# Side-chain changes in a minibinder against a Priestia monooxygenase

The site on this Priestia monooxygenase is a largely helical surface that mixes small and aromatic nonpolar residues with glutamates and lysines. A binder has to cover the nonpolar ground while accommodating the charges on either side.

Target sequence: MIGIEAKMVVREDKREEFLQEAKALIAGTRNEEGNISYTLFESTENKNEFLMLEEWKDEEAVAFHNGAPHFVAFVGKAKELLAGPLQAKKFEKNV

Starting binder, 93 residues: SPDEDLMRLLAREAANFLRAMGVYDPKDSPDELLEKMFKQLSPEELEGFLDLVFASYGPDLTPSVRRRLAAAFEAAAREDPAKQEVLEKFLAQ

In silico complex, binder last:
Amino acid sequence: MIGIEAKMVVREDKREEFLQEAKALIAGTRNEEGNISYTLFESTENKNEFLMLEEWKDEEAVAFHNGAPHFVAFVGKAKELLAGPLQAKKFEKNV
Amino acid sequence: SPDEDLMRLLAREAANFLRAMGVYDPKDSPDELLEKMFKQLSPEELEGFLDLVFASYGPDLTPSVRRRLAAAFEAAAREDPAKQEVLEKFLAQ
Repeated sequence: MIGIEAKMVVREDKREEFLQEAKALIAGTRNEEGNISYTLFESTENKNEFLMLEEWKDEEAVAFHNGAPHFVAFVGKAKELLAGPLQAKKFEKNV
Repeated sequence: SPDEDLMRLLAREAANFLRAMGVYDPKDSPDELLEKMFKQLSPEELEGFLDLVFASYGPDLTPSVRRRLAAAFEAAAREDPAKQEVLEKFLAQ
């Protein structure tokens, strides 16, 4: 099992567009066989700071997702939507 | 080697994308798979994909891996001015 935390700070004027794009991304991602969970959270203290909390079966599931057209399309819009670079942390089960 | 492991991982991402687009060739090398993916992407998608690669694997992006990515990107950008602009930003990092 692989866990991912993806932090995104959204530009003030792009909140609604981001949420619309994220909704499409979430729907496509949850249809992937290797996705265990894919949930968007927003900070209660810092508006427009979001976390995508992700669980994947294995490394091949993550590679499939990173090459998925719905994900590639989302990252192509990230420069317009995000105030800074997306920050991702990957966690694996202990070896 | 860790460099080949990362290239293989990125090539799997490219292969999965190319399969979804119906243009995957199992005979392609990792570098050829990346080149083909970069050719299929819009300039914005290519920039976003590479930004994610740096965000996800930055500490593991050795000069050797960066050169192979740059070579695939250069091949993909050869006749695309918008991608050439993205390539210039990539090389400046």

All structures and binding effects here are computed, not measured in a laboratory.

Initially, binder helix 1 lies along the target from Glu60 to Val72, while helix 3 meets target Phe71, Val72, Gly76 and Lys79. Each mutant is built on the best design so far.

## R12I

Engineered into the starting design, R12I is predicted to tighten binding. Arg12 in binder helix 1 forms a salt bridge with target Glu60, whereas isoleucine packs against Glu60, Ala63 and Phe64. Binder Arg8 takes over the bridge, and binder Leu9 and Leu52 gain contacts. The benefit plausibly comes from covering nonpolar surface while retaining a charge pair. R12I is carried forward.

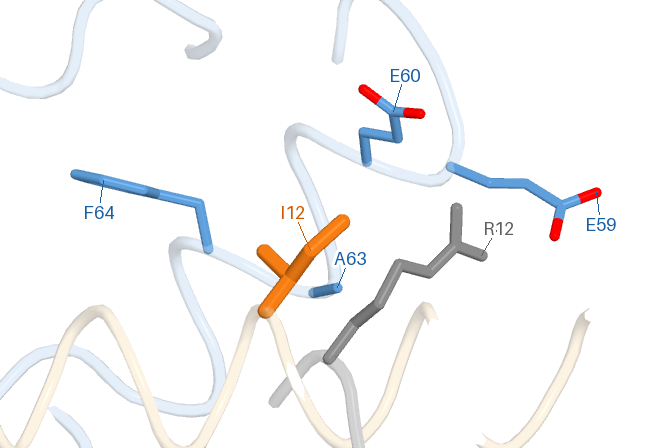
R12I is shown with the old side chain gray, the new one orange, and target Glu60, Ala63 and Phe64 blue. These views use one predicted model apiece and draw its polar contacts as dashes; the discussion ignores those that don't recur across predictions.

## E45D and Y57F

In silico, affinity falls sharply with E45D and Y57F. In binder helix 3, Glu45 rests on target Val72 and Gly76, and Tyr57 grazes Ala63 and Asn66. The mutant cannot be placed reliably, so neither the shorter acid nor the missing hydroxyl can be singled out.

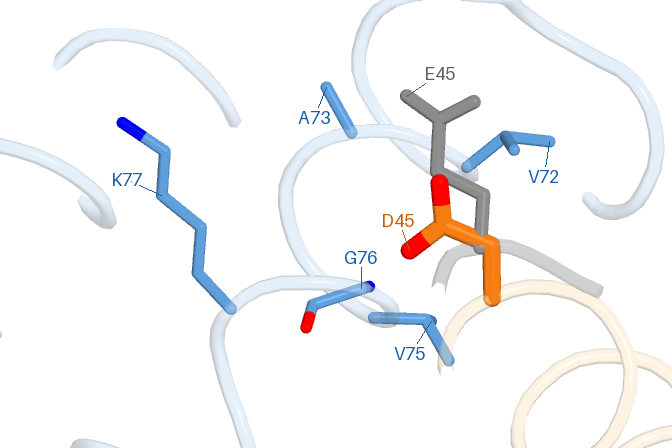
E45D is shown near target Val72 and Gly76.

## M37L and E44S

With M37L and E44S, estimated affinity is close to that of the best design so far. Leu37 in binder helix 2 loses methionine's faint contact with target Gly67 and Val72, and binder position 44 stays marginal near target Gly76. Both positions appear peripheral, and neither change is kept.

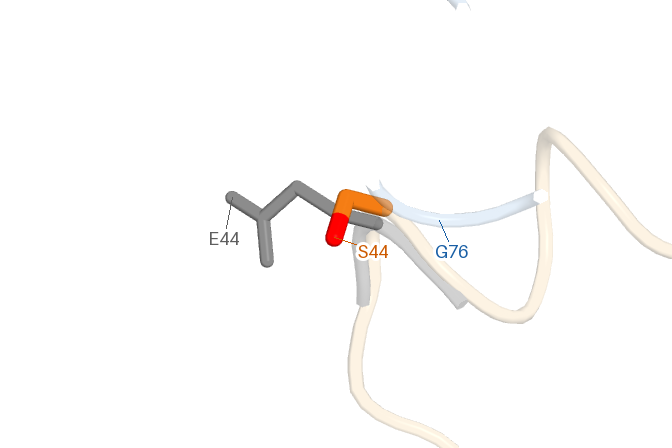
E44S is shown beside target Gly76.

## D5R and F17Y

The mutant with D5R and F17Y is a better binder in the model. In binder helix 1, Arg5 forms a salt bridge with target Glu59, where aspartate has no stable contact. Tyr17 retains phenylalanine's packing on target Pro69 and Val72 and its backbone hydrogen bond to Gly67. Charge complementarity is a likely contributor, though neither change is tested alone. Both are kept.

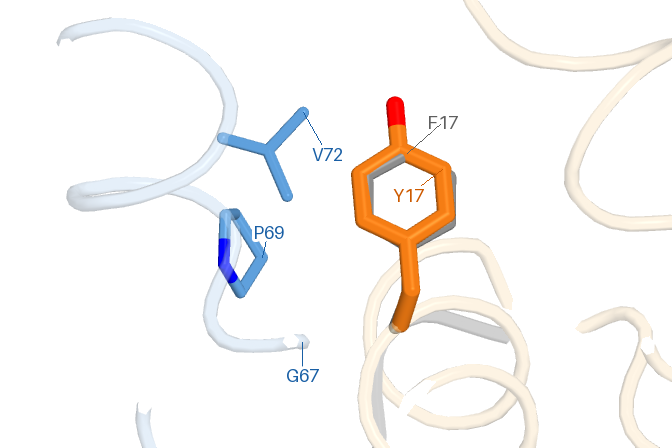
F17Y is shown with target Gly67, Pro69 and Val72.

## E45S

Introducing E45S is expected to loosen binding. Binder Glu45 packs against target Val72, which serine only skims. Glutamate's length probably matters, since its methylene groups can lie against the valine.

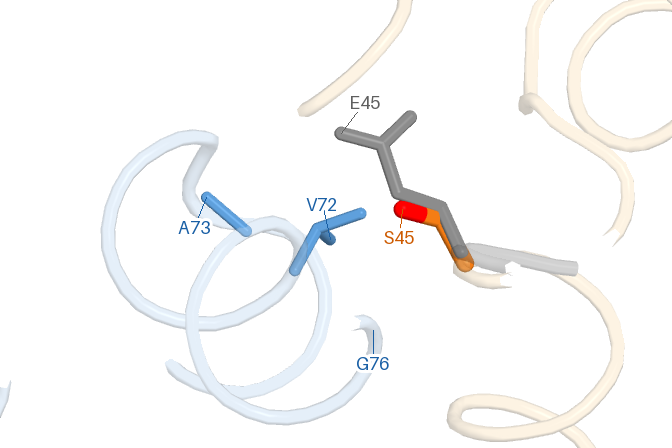
E45S is shown near target Val72 and Gly76.

## E13D and E47G

Computed affinity declines steeply with E13D and E47G. Binder Asp13 still meets target Ala63 and Asn66 but loses the hydrogen bond to Asn66. Binder Gly47 gives up both packing and a salt bridge with target Lys79, and glycine may also destabilize helix 3. The share of each change is unresolved.

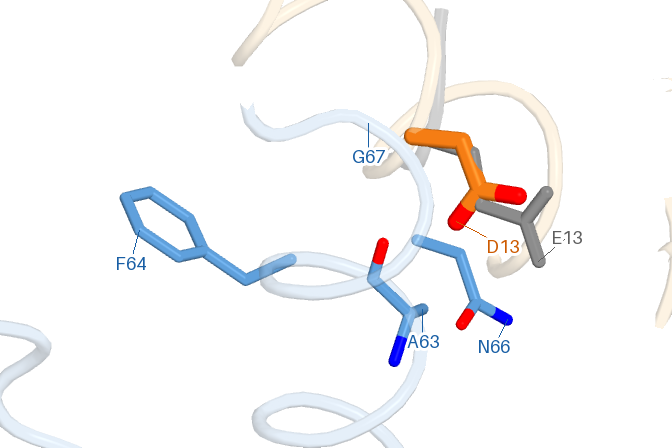
E13D is shown with target Ala63 and Asn66.

## R8F

The R8F mutant's affinity is estimated to be far below that of the best design so far. Binder Arg8 has no persistent target contact at this stage, and the mutant has no dependable bound structure, so contacts do not explain the loss.

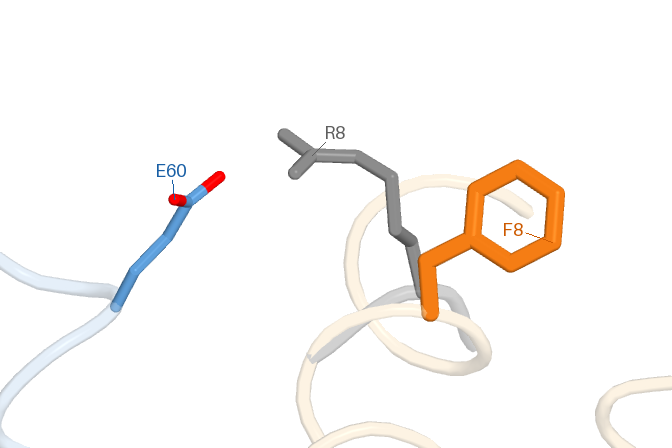
R8F is overlaid on the earlier design's pose, near target Glu60.

## L9Y and I12A

The mutant with L9Y and I12A is predicted to be a much worse binder. Binder Leu9 and Ile12 together cover target Glu59, Glu60, Ala63 and Phe64. Tyrosine may crowd this patch while alanine underfills it, but the mutant's placement is too uncertain to tell.

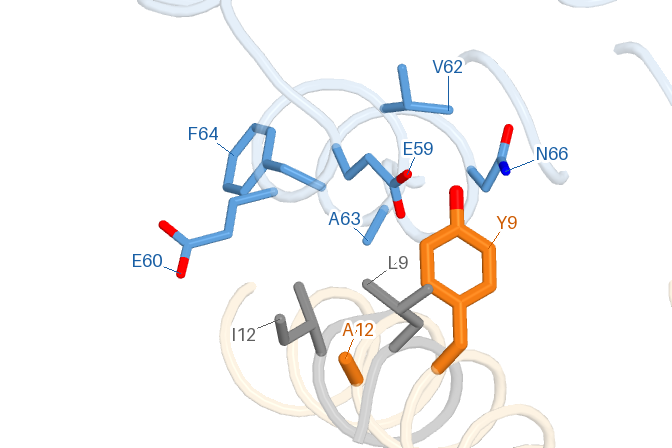
L9Y and I12A are shown with target Glu59, Glu60, Ala63 and Phe64.

## E13M and E44L

Together, E13M and E44L preserve modelled binding. Binder Met13 packs against target Asn66 without glutamate's hydrogen bond, suggesting that the bond is dispensable. Binder Leu44, like the glutamate it replaces, only brushes the target around Gly76. Neither change is kept.

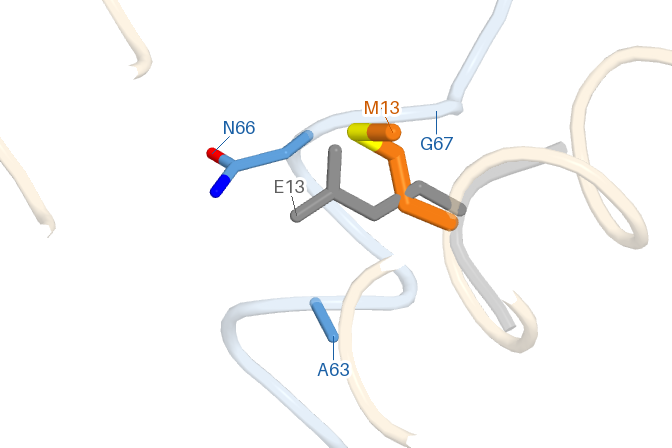
E13M is shown with target Ala63, Asn66 and Gly67.

## L52V and S56L

In silico, affinity improves with L52V and S56L. In binder helix 3, Val52 keeps leucine's contact with target Phe71 but releases Asn66. Binder Ser56 only grazes target Asn66, while Leu56 also reaches lightly toward Ile4, Val62, Ala88 and Lys90. Redistributing nonpolar bulk may seat the helix better, as binder Glu44 and Glu45 now rest on target Gly76. Both changes are kept.

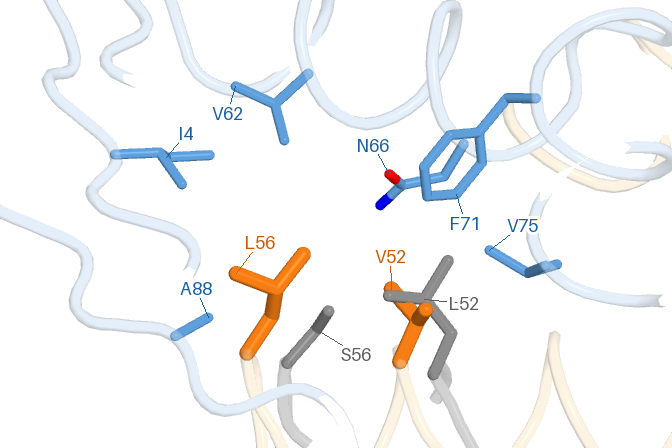
L52V and S56L are shown with target Ile4, Val62, Asn66 and Phe71.

## G48D and L56P

With G48D and L56P, estimated affinity is far lower than that of the best design so far. Binder Gly48 scarcely meets target Val75, whereas aspartate packs there and pairs with Lys79. However, Pro56 loses touch with the target, and binder helix 1 loses contacts with target Asn66 and Pro69. Proline, lacking a backbone amide hydrogen, may distort helix 3 enough to outweigh the new salt bridge.

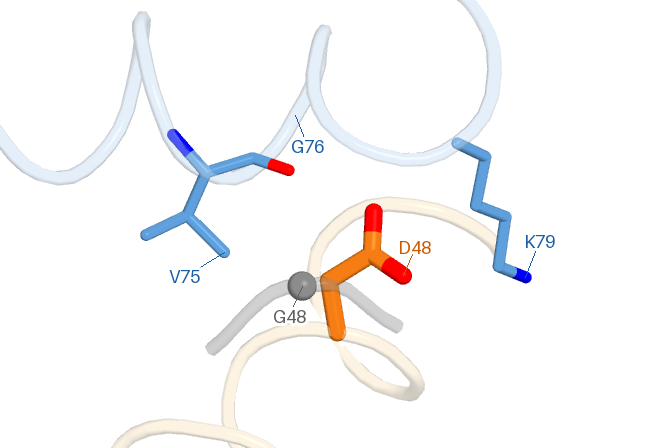
G48D is shown with target Val75, Gly76 and Lys79.

## D60E

The D60E mutant is predicted to bind about as well as the best design so far. The binder's aspartate has no lasting contact, while the longer glutamate reaches target Lys90. Competition from water may limit this salt bridge's value. The change is not kept.

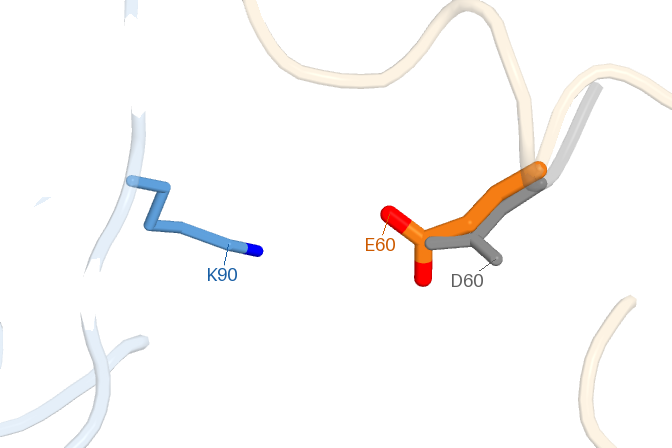
D60E is shown beside target Lys90.

## I12L

Introducing I12L is expected to preserve binding. Both isomers pack against target Glu60 and Ala63, suggesting that this patch accepts either branching pattern. The binder keeps Ile12.

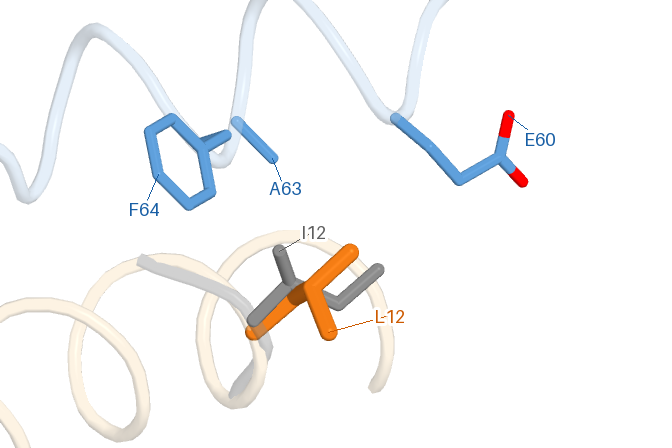
I12L is shown with target Glu60, Ala63 and Phe64.

## M21K and E45Q

Computed affinity with M21K and E45Q is on par with the best design so far. Binder Lys21 loses methionine's contact with target Pro69, while Gln45 retains packing on Val72 and Gly76. Taken with E45S, this suggests that reach matters more than charge at binder position 45. Neither change is kept.

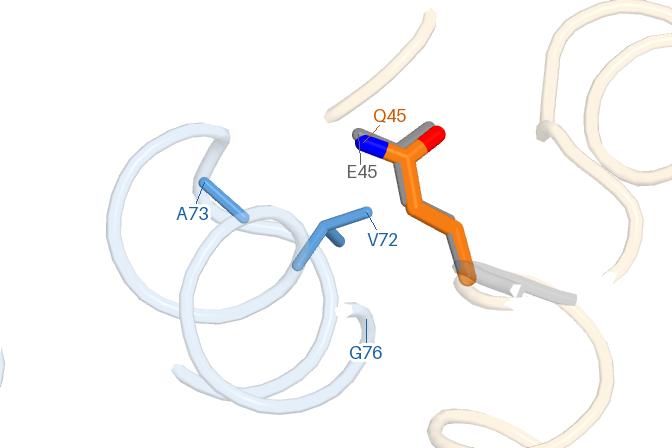
E45Q is shown near target Val72 and Gly76.

## F49V and F73I

With F49V and F73I, estimated affinity exceeds that of the best design so far. Phe49 in binder helix 3 only skims target Asn66 and Val75, whereas valine packs against Val72. Position 73, in binder helix 4, has no stable target contact before or after. Binder Ile12 regains target Phe64, and Glu13 shifts toward target Gly67, losing its hydrogen bond to Asn66. The smaller side chains may let the helices settle differently, though their contributions cannot be separated. Both are kept.

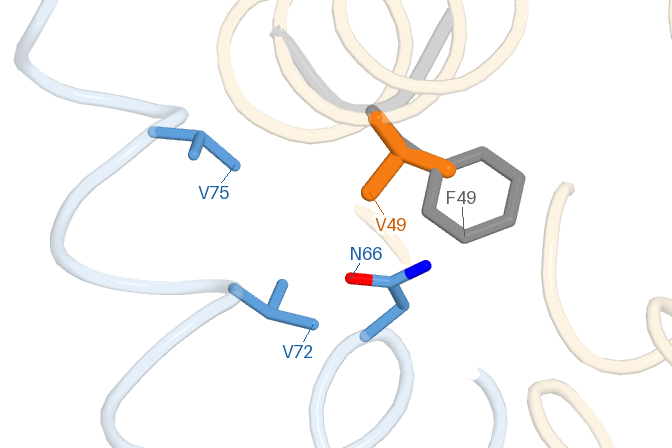
F49V is shown with target Asn66, Val72 and Val75.

## E13M and N16T

The mutant with E13M and N16T is about as good a binder in the model. Binder Met13 holds target Asn66 but releases Gly67. Binder Thr16 still packs on target Phe64 and Gly67, without asparagine's hydrogen bond to the Phe64 backbone. Packing seems sufficient here. Neither change is kept.

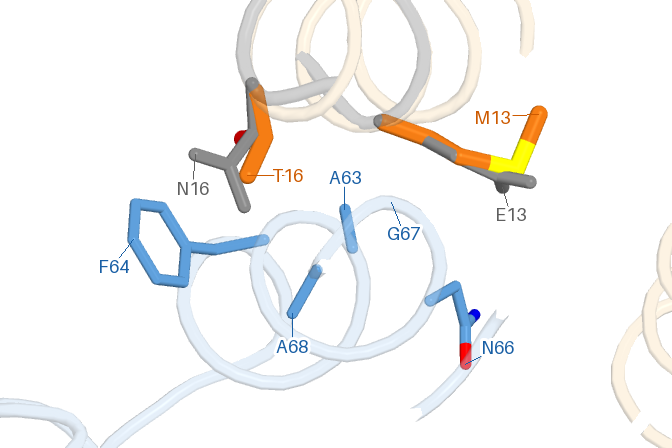
N16T and E13M are shown with target Phe64, Asn66 and Gly67.

## N16M

Introducing N16M leaves predicted binding about the same. Methionine also forfeits the hydrogen bond, but adds target Ala68 to the contacts with Phe64 and Gly67, perhaps an even trade. The binder keeps Asn16.

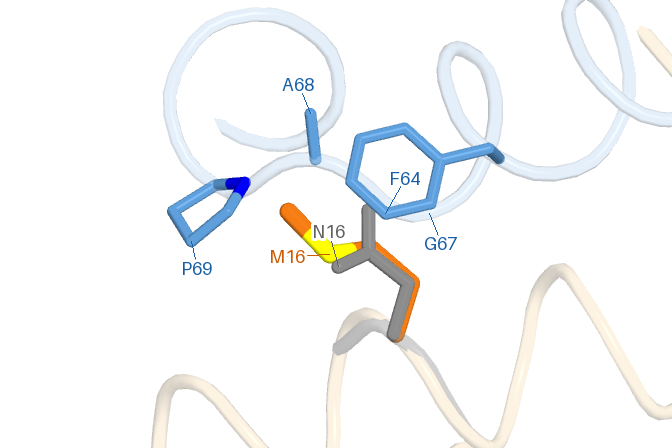
N16M is shown with target Phe64, Gly67 and Ala68.

## E44V and Y57W

In silico, affinity stays roughly level with E44V and Y57W. Binder Val44 rests on target Gly76 as glutamate does. Binder Tyr57 brushes target Val62, Asn66 and Lys90, while tryptophan packs against Glu59 and Lys90, charged partners that may offer little reward for a larger ring. Neither change is kept.

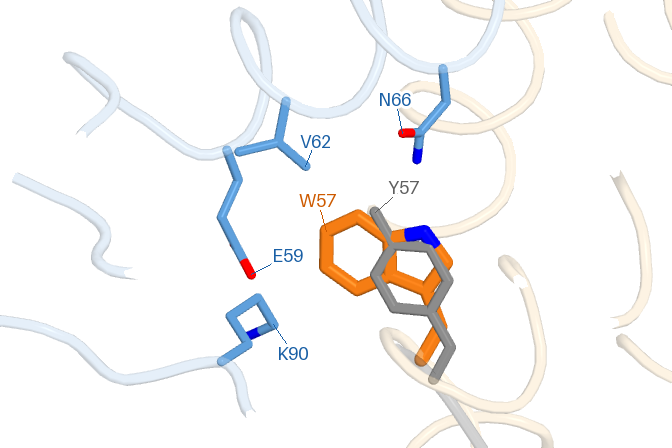
Y57W is shown with target Glu59, Val62, Asn66 and Lys90.

## D5R, R12I, F17Y, F49V, L52V, S56L and F73I together

The best design overall carries these seven changes. It is predicted to bind far better than the start, with a confidently modelled interface.

Final sequence: SPDERLMRLLAIEAANYLRAMGVYDPKDSPDELLEKMFKQLSPEELEGVLDVVFALYGPDLTPSVRRRLAAAIEAAAREDPAKQEVLEKFLAQ

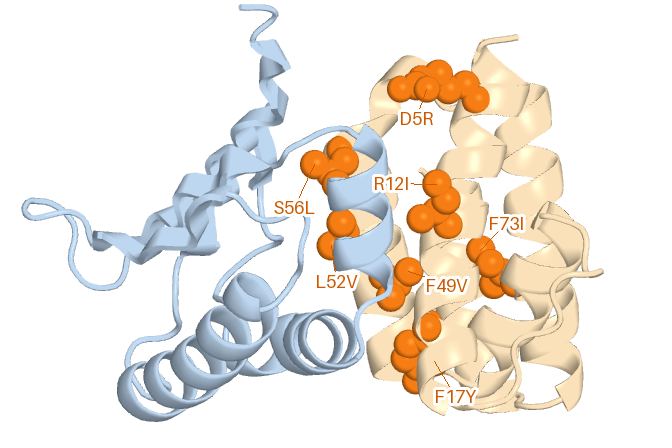
The final complex shows the target in pale blue, the binder in pale orange and the changed side chains as orange spheres.

On binder helix 1, the predictions favor a positive Arg5 opposite target Glu59, sizeable aliphatic residues at positions 9 and 12 around target Glu60, Ala63 and Phe64, and an aromatic ring at 17 against target Pro69 and Val72. Binder positions 13 and 16 tolerate packing without side-chain hydrogen bonds.

On binder helix 3, they favor glutamate or glutamine at 45, compact valines at 49 and 52 against target Phe71, Val72 and Val75, leucine at 56, and Glu47 paired with target Lys79. Several of these preferences rest on paired changes.

The predictions argue against shortening binder position 45 or placing phenylalanine at 8. With less certain attribution, they also disfavor binder Tyr9 with Ala12, Asp13 with Gly47, and Asp48 with Pro56. An extra salt bridge alone does not ensure better predicted binding.